Nanobody mutations against a Clostridium anti-sigma factor antagonist

The target was an anti-sigma factor antagonist from Clostridium.

Target sequence: MNVNIKDMEDKKYIQLIGNLDGNSSNDVTEQVLDILNENNNIVIDMGKCPYVSSAGLRSLLTIGKTIKLKSGHMNIINLSEDVKEIMEITGFSGIFKGFED

Starting nanobody, numbered sequentially along the chain: EVQVVESGGGLVQPGGSLRLSCAASGFIPPGVNDVIAWYRQAPGNQHERVAIINKGGRALYPDSVKGRFTISRDNAKNTGYLQMNSLKSEDTAVYYCARLLFDYGGWDESEYWGQGTQVTVSS

Structure prediction before any mutation:
């Protein structure tokens, strides 16, 4: 798993490359939470993240909770169909409707 | 606290069938999304999710087991099931049941795992 970070004018762009699973999710969570100390408006690009485990979903929940507490914004883009289906069946997609507005 | 216990594993010949059960005990709050998933792990391999079902009964399967495995649940008994048909030697693994409780109002998730049940497919 690689995490690429780019500074945008008013937000942080974060690209996840590889699987978001029990081996990677803690490291990803820590890196993103550190970014939120600098800027609480982020975009997470999951176009190169083909698989999300339950541990991965927990990481996204932890990040989302922190964004909410900081009154920030998170947008997740480029989800694969497989990852979208997992997010739908777990009800996770309903959470992200509240972030995009 | 939720406790999860798997049962139904054993030795079976190729082409045979087994039905695994995943019983939960303890208090499951009525407002959470209660998701049941089955994972397996063979020696030297990573955990593989083989079935997942939500509270409403929608289920997903990877291609490796699609058409052979069926997940179901009885919400009144807090129990999930994995029906495994047409078993192959490649299905030999320890099978784990997980209960994933998503509390989206509180932005929280809890995981409860069983200790695993061995499934061995051998002639």
């Amino acid at each position: 798993m690689n995490v690429n970070i780019k500074d945008m004018e008013d937000k942080k762009y974060i690209q996840l490359i590889g699987n978001l699973d029990g081996n990677s999710s803690n490291d990803v969570t820590e890196q993103v939470l550190d970014i939120l100390n600098e800027n609480n408006n982020i975009v997470i690009d999951m176009g190169k993240c083909p698989y999300v485990s339950s541990a991965g979903l927990r990481s996204l929940l932890t990040i989302g909770k922190t964004i909410k507490l900081k009154s920030g914004h998170m947008n997740i883009i480029n989800l694969s169909e497989d990852v979208k289906e997992i997010m739908e069946i777990t009800g996770f997609s309903g959470i992200f409707k509240g972030f995009e507005d | 606290e939720v406790q999860v216990v798997e049962s139904g594993g054993g030795l079976v010949q190729p082409g045979g069938s087994l039905r695994l059960s995943c019983a939960a005990s303890g208090f499951i709050p009525p407002g959470v999304n209660d998701v049941i998933a089955w994972y397996r792990q063979a020696p030297g391999n990573q955990h593989e999710r083989v079935a997942i079902i939500n509270k409403g009964g929608r289920a997903l399967y990877p291609d490796s087991v699609k058409g052979r495995f069926t997940i179901s649940r009885d919400n009144a008994k807090n129990t999930g099931y994995l029906q495994m048909n047409s078993l192959k030697s490649e299905d030999t693994a320890v099978y784990y049941c997980a209960r994933l409780l998503f509390d989206y109002g509180g932005w929280d998730e809890s995981e409860y795992w069983g200790q695993g049940t061995q499934v061995t497919v051998s002639s």

All structures and outcomes described here were predicted by computation, and none was measured in an experiment.

The first mutant carried D108E, at a CDR3 aspartate that only grazed target Leu61. The mutation was predicted to be tolerated, with no clear gain, and the starting design remained the reference (the best design so far). Glu108 made the same marginal contact, so its extra length apparently added nothing.

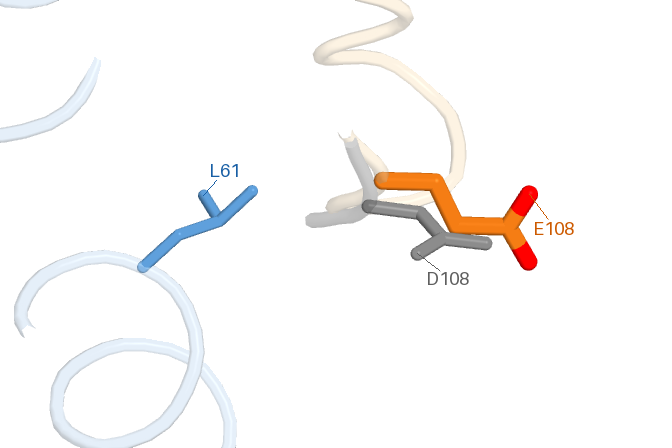
D108E beside target Leu61, with the old side chain in gray, the new one in orange and the target in blue. Here and below, any dashes link polar atoms that lie close in one sampled model; some don't hold up in repeat predictions, and the text doesn't count them.

L60H replaced a CDR2 leucine that lay against target Glu85 and Ile89. This mutant scored far above the start and became the reference. His60 hydrogen-bonded to target Asp82 and rested against Asp82, Glu85 and Ile86, while binder Arg58 gained a salt bridge to target Glu85. A polar ring able to donate a hydrogen bond probably suited this acidic patch better than leucine did.

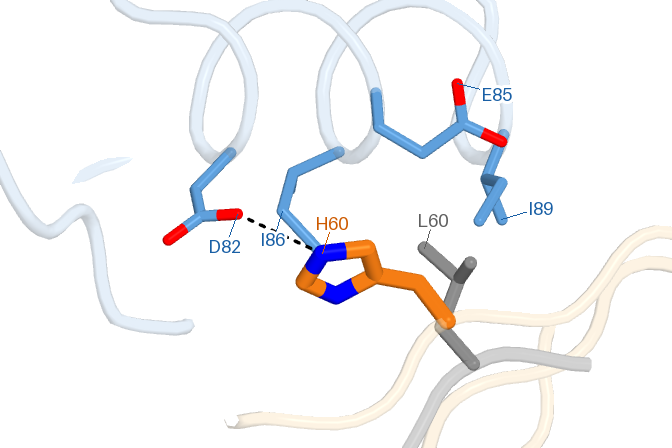
L60H with target Asp82, Glu85, Ile86 and Ile89.

R58Y altered binder Arg58 in CDR2, which paired with target Glu85 and leaned on Glu88 and Ile89. It was predicted to be severely damaging and was dropped. The complex could not be modelled reliably, leaving no new contacts to interpret, though the loss of a positive charge beside target glutamates may have contributed.

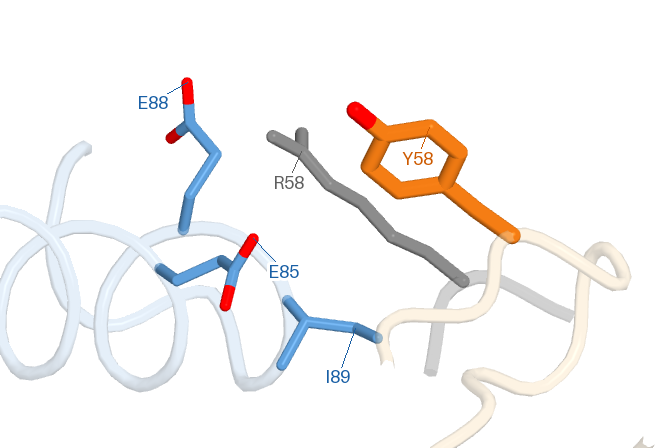
R58Y with target Glu85, Glu88 and Ile89.

In I52L+D108S, the residues replaced were CDR2 Ile52, which touched target Ile89, and Asp108, at the fringe of target Leu61. The mutant was expected to be a weaker binder than the reference. Leu52 reached target Ile86 as well as Ile89, and Ser108 stayed peripheral, but binder Arg58 lost its contacts with target Glu85 and Glu88. Leucine's different branching may have unsettled CDR2, although neither mutation was tried alone.

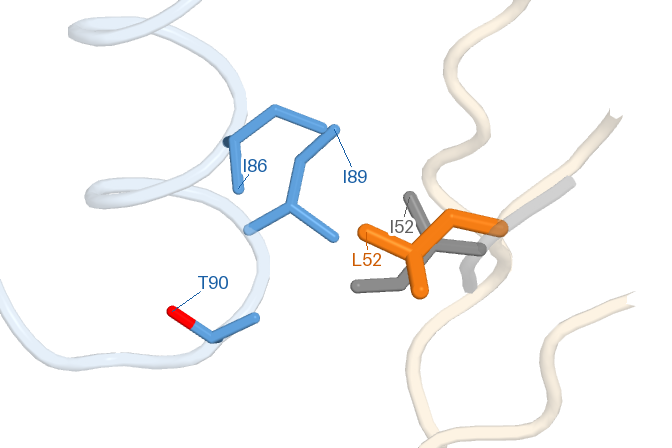
I52L with target Ile86, Ile89 and Thr90.

W107Q removed a CDR3 tryptophan that spread across target Leu61, Gly64, Lys65, Lys68, Ile95, Phe96 and Phe99. The result scored below the reference. Gln107 retained only the contact with target Lys65, and binder Glu111 lost a salt bridge to target Arg58. Glutamine was probably too small and polar to cover this broad, largely nonpolar surface.

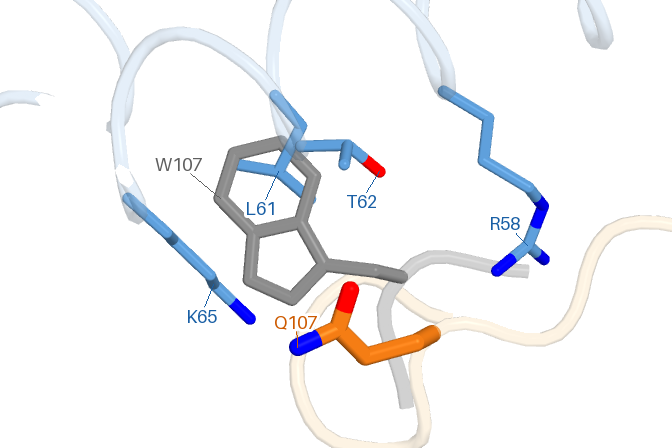
W107Q with target Arg58, Leu61, Thr62 and Lys65, the old binder superimposed on the new pose.

Y104F took the hydroxyl off CDR3 Tyr104, which sat among target Leu61, Thr90, Gly91, Phe92 and Ile95 and hydrogen-bonded to the Thr90 backbone. Predicted to be advantageous, it joined L60H in the reference. Phe104 kept the same neighbours without the hydrogen bond, and binder Val35 gained contact with target Thr90. In such hydrophobic surroundings, the bond may not have repaid the cost of stripping water from the hydroxyl.

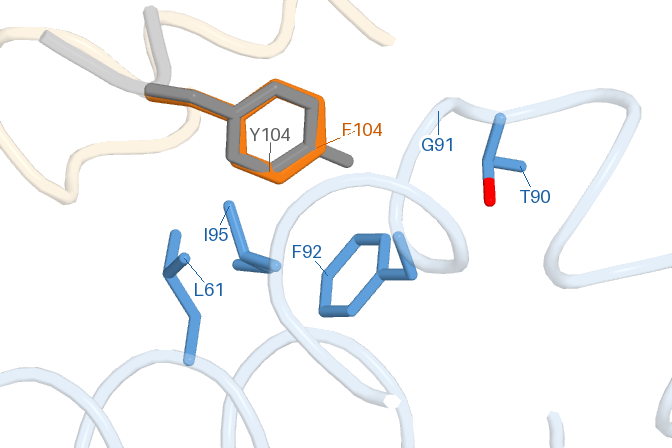
Y104F with target Leu61, Thr90, Gly91, Phe92 and Ile95.

D108E+E109M changed adjacent CDR3 residues: Asp108, which brushed target Leu61, and Glu109, which formed a salt bridge with target Arg58. This mutant was expected to be a stronger binder, and both mutations entered the reference. Glu108 remained marginal, whereas Met109 lay along target Ser54, Leu57 and Arg58, with a hydrogen bond from its backbone to that arginine. Because D108E alone had been neutral in the starting design, the gain probably came from methionine's flexible, nonpolar packing.

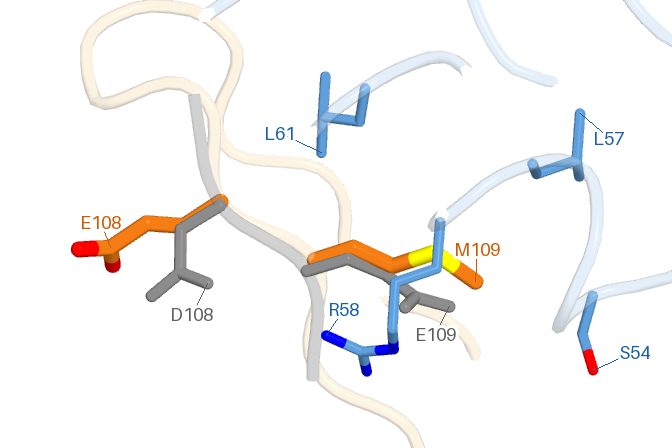
D108E+E109M with target Ser54, Leu57, Arg58 and Leu61.

I52Q+E108G exchanged the isoleucine resting on target Ile89 and the glutamate skimming target Leu61. The pair was predicted to be damaging and was set aside. Gln52 made only glancing contact with target Ile86, Ile89 and Thr90, Gly108 stayed at the edge, and binder Arg58 again lost its salt bridge to target Glu85. A polar amide may have fitted poorly beside the target isoleucines, or glycine may have loosened CDR3.

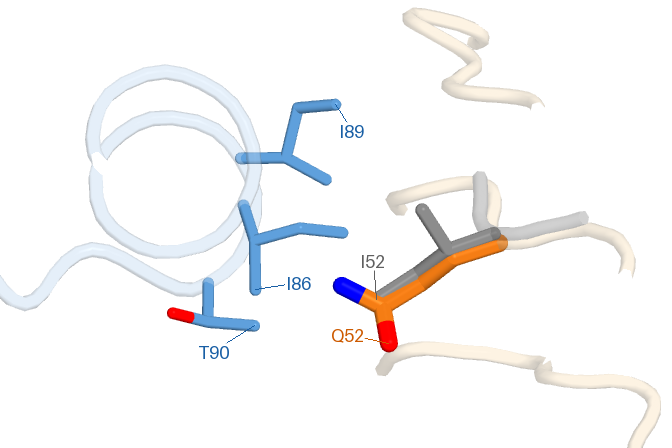
I52Q with target Ile86, Ile89 and Thr90.

W107D+E111N replaced Trp107, then covering target Leu61, Gly64, Lys65, Lys68, Ile95 and Phe96, and CDR3 Glu111, which hydrogen-bonded to target Ser54 and paired with target Arg58. It scored far below the reference. Asp107 touched only target Lys65, and Asn111 hardly reached target Ser54. Hydrogen bonds from binder framework residues Tyr39 and Arg49 also disappeared. Giving up aromatic packing and a charge pair together plausibly explained the size of the drop.

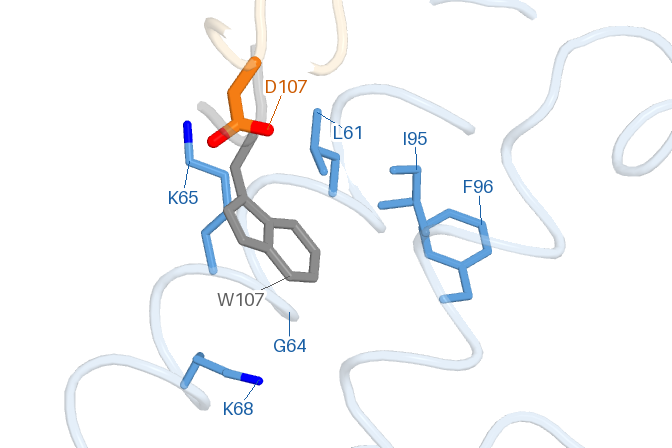
W107D with target Leu61, Gly64, Lys65, Lys68, Ile95 and Phe96.

W107N changed only the tryptophan lying over that same patch around target Leu61 and Ile95. A weaker binder was expected, so the reference kept Trp107. Like glutamine and aspartate before it, Asn107 contacted just target Lys65. Binder Met109 picked up target Leu61, but this apparently could not make up for the missing ring.

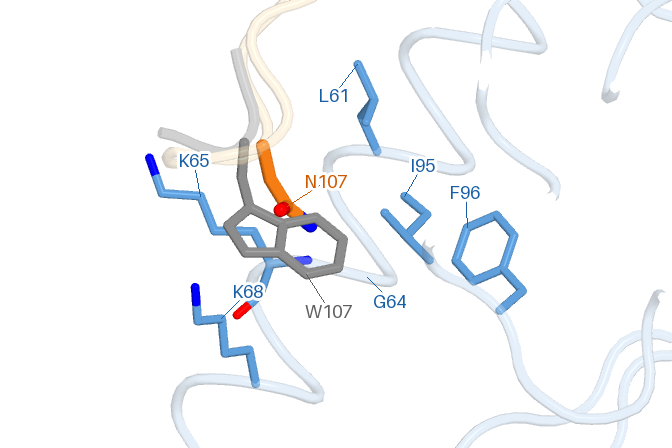
W107N with target Leu61, Gly64, Lys65, Lys68, Ile95 and Phe96.

R58K+H60K put lysines in place of binder Arg58, by then bridging target Glu85 and Glu88, and His60, hydrogen-bonded to target Asp82. The combination scored below the reference. Lys58 paired with target Glu88 and Lys60 with target Asp82 and Glu85, while binder Gln46 lost a hydrogen bond to target Asn23. With the charges still well matched, the contacts did not readily explain the decline.

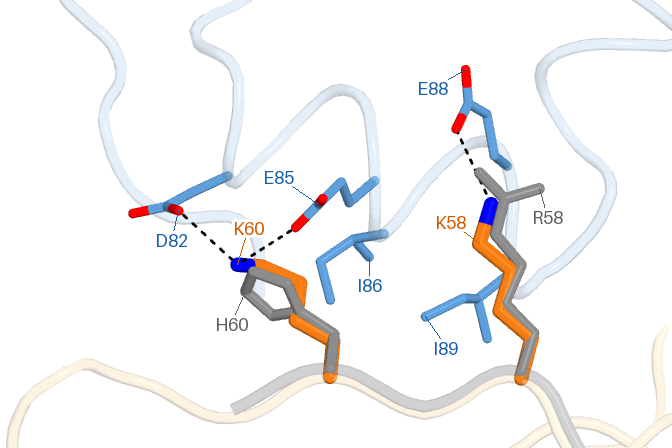
R58K+H60K with target Asp82, Glu85, Ile86, Glu88 and Ile89.

S110N+E111R involved Ser110, in faint contact with target Arg58, and Glu111, the partner of target Ser54 and Arg58. Together the mutations were predicted to be damaging. Asn110 remained peripheral. Arg111 kept a hydrogen bond to target Ser54 but brought a positive charge close to target Arg58, and binder Tyr39 and Arg49 lost hydrogen bonds. Turning an attraction into a repulsion was a likely cause.

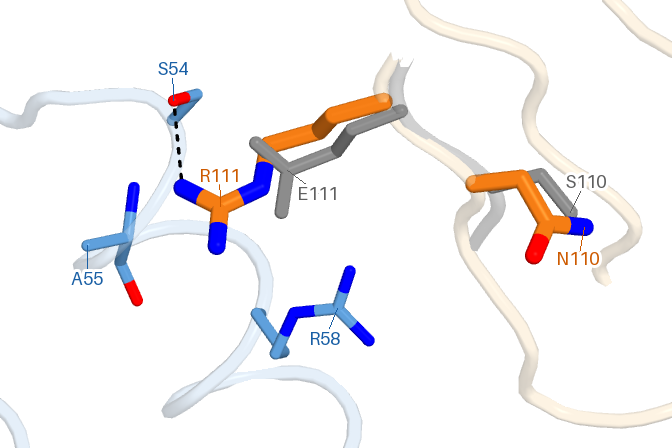
S110N+E111R with target Ser54, Ala55 and Arg58.

F102Y added a hydroxyl to CDR3 Phe102, whose ring met target Thr90 and Phe92. It scored about level with the reference and was not carried forward. Tyr102 preserved those contacts, although binder Met109 lost touch with target Leu57. The site appeared to accept either aromatic ring.

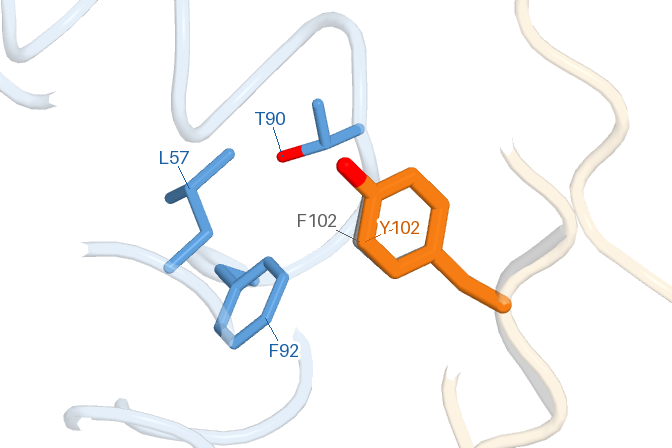
F102Y with target Leu57, Thr90 and Phe92.

V35I+E111Y enlarged CDR1 Val35, which scarcely reached target Ile89 and Thr90, and replaced the glutamate bonded to target Ser54 and Arg58. The mutant was expected to be a much weaker binder than the reference. Ile35 settled against target Thr90 and Tyr111 against target Ser54 and Arg58, but the salt bridge was gone. Binder Arg49 also lost its backbone hydrogen bond to target Tyr51, and binder Leu100 its contact with target Ser54. Added bulk, lost charge or both may have been responsible.

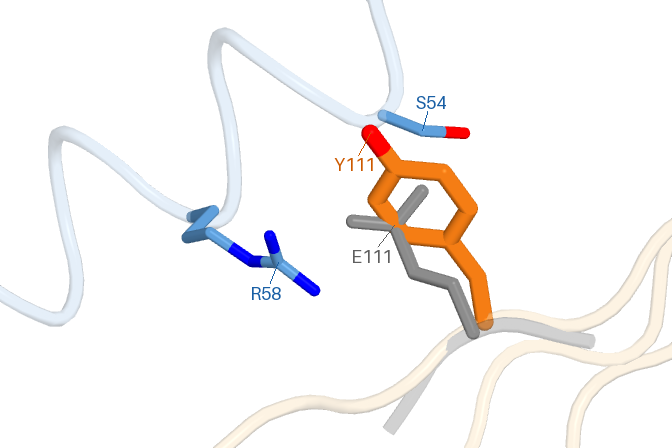
E111Y with target Ser54 and Arg58.

F104Q substituted an amide for the ring nestled among target Leu61, Thr90, Gly91, Phe92 and Ile95. This mutation was predicted to be damaging, and Phe104 stayed. Gln104 hydrogen-bonded to the backbone of target Gly91 but packed against only Gly91 and Ile95. As with Y104F, nonpolar packing seemed to matter more here than a hydrogen bond.

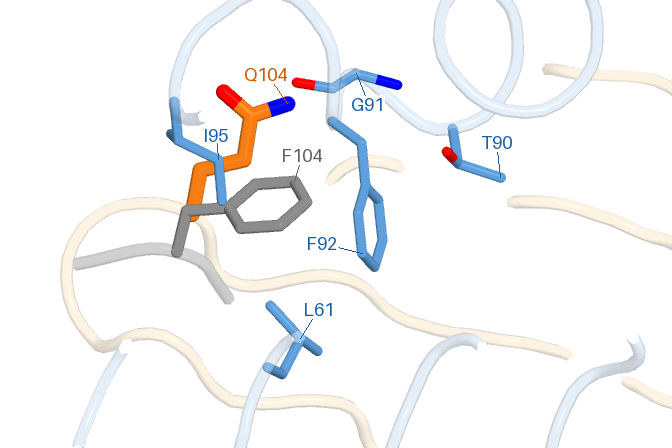
F104Q with target Leu61, Thr90, Gly91, Phe92 and Ile95.

F102S+M109H replaced Phe102, which lay on target Thr90 and Phe92, and Met109, which ran along target Ser54, Leu57 and Arg58. The mutant scored far below the reference. Ser102 only grazed target Phe92. His109 touched target Arg58 and Phe92 but lacked methionine's other contacts and its backbone hydrogen bond, and binder Phe104 lost target Thr90. Together, the polar replacements probably broke up the hydrophobic face of CDR3.

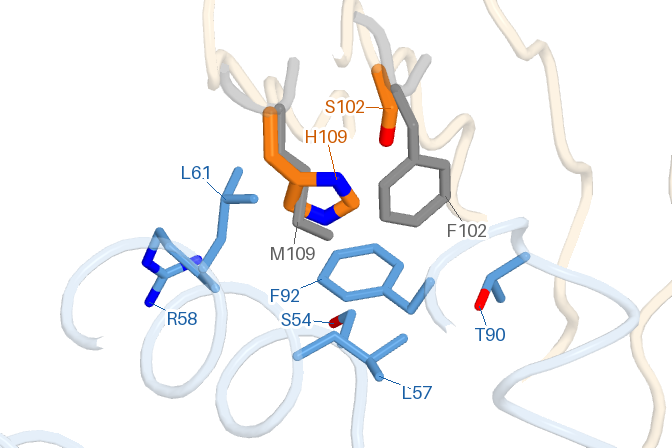
F102S+M109H with target Ser54, Leu57, Arg58, Leu61, Thr90 and Phe92.

E111H changed only the glutamate that held target Ser54 and Arg58. It was expected to give a weaker binder, and the reference stood. His111 made little contact with either residue, and binder Met109 lost its backbone hydrogen bond to target Arg58. Consistent with the mutants carrying asparagine, arginine or tyrosine here, this suggested that the negative charge itself was useful.

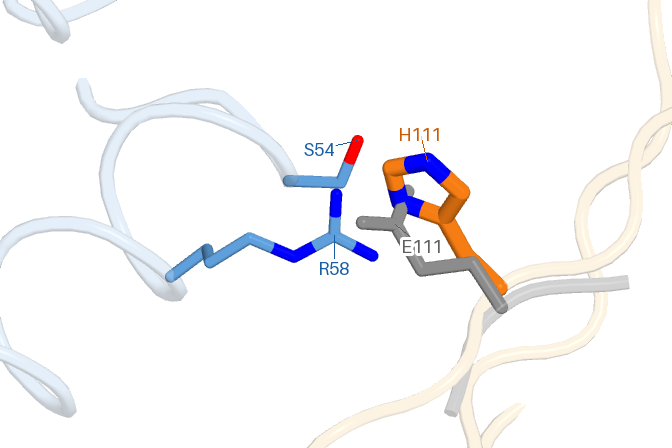
E111H with target Ser54 and Arg58.

The best design overall was L60H+Y104F+D108E+E109M, which scored far above the start and had a confidently modelled interface.

Its sequence: EVQVVESGGGLVQPGGSLRLSCAASGFIPPGVNDVIAWYRQAPGNQHERVAIINKGGRAHYPDSVKGRFTISRDNAKNTGYLQMNSLKSEDTAVYYCARLLFDFGGWEMSEYWGQGTQVTVSS

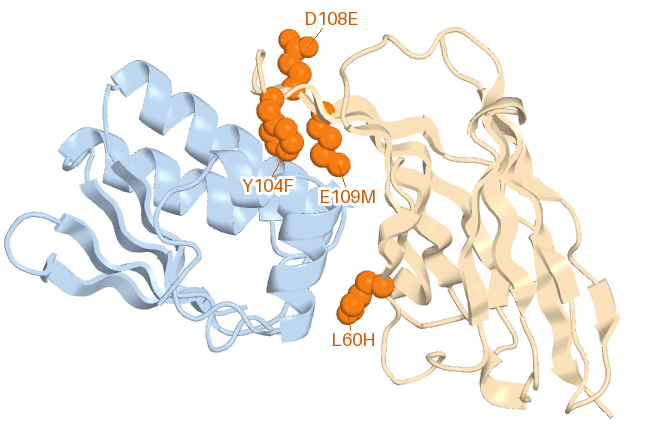
The whole final complex, with the target in pale blue, the binder in pale orange and the side chains that differ from the start as orange spheres.

The predictions favored a binder that laid large hydrophobic CDR3 side chains over the target surface around Leu57, Leu61, Phe92 and Ile95. That meant tryptophan at binder position 107, phenylalanine rather than tyrosine or glutamine at 104, phenylalanine or tyrosine at 102, and probably methionine at 109. Position 108 was peripheral and accepted either acidic residue.

Around this core, they favored specific polar partners: binder His60 for target Asp82, binder Arg58 for target Glu85 and Glu88, and binder Glu111 for target Ser54 and Arg58. Binder Ile52 appeared worth keeping against target Ile89, though it was only varied alongside another mutation. The predictions argued against smaller polar side chains in the hydrophobic core, against a neutral or positive residue at binder position 111, and against swapping binder Arg58 for tyrosine or both Arg58 and His60 for lysine.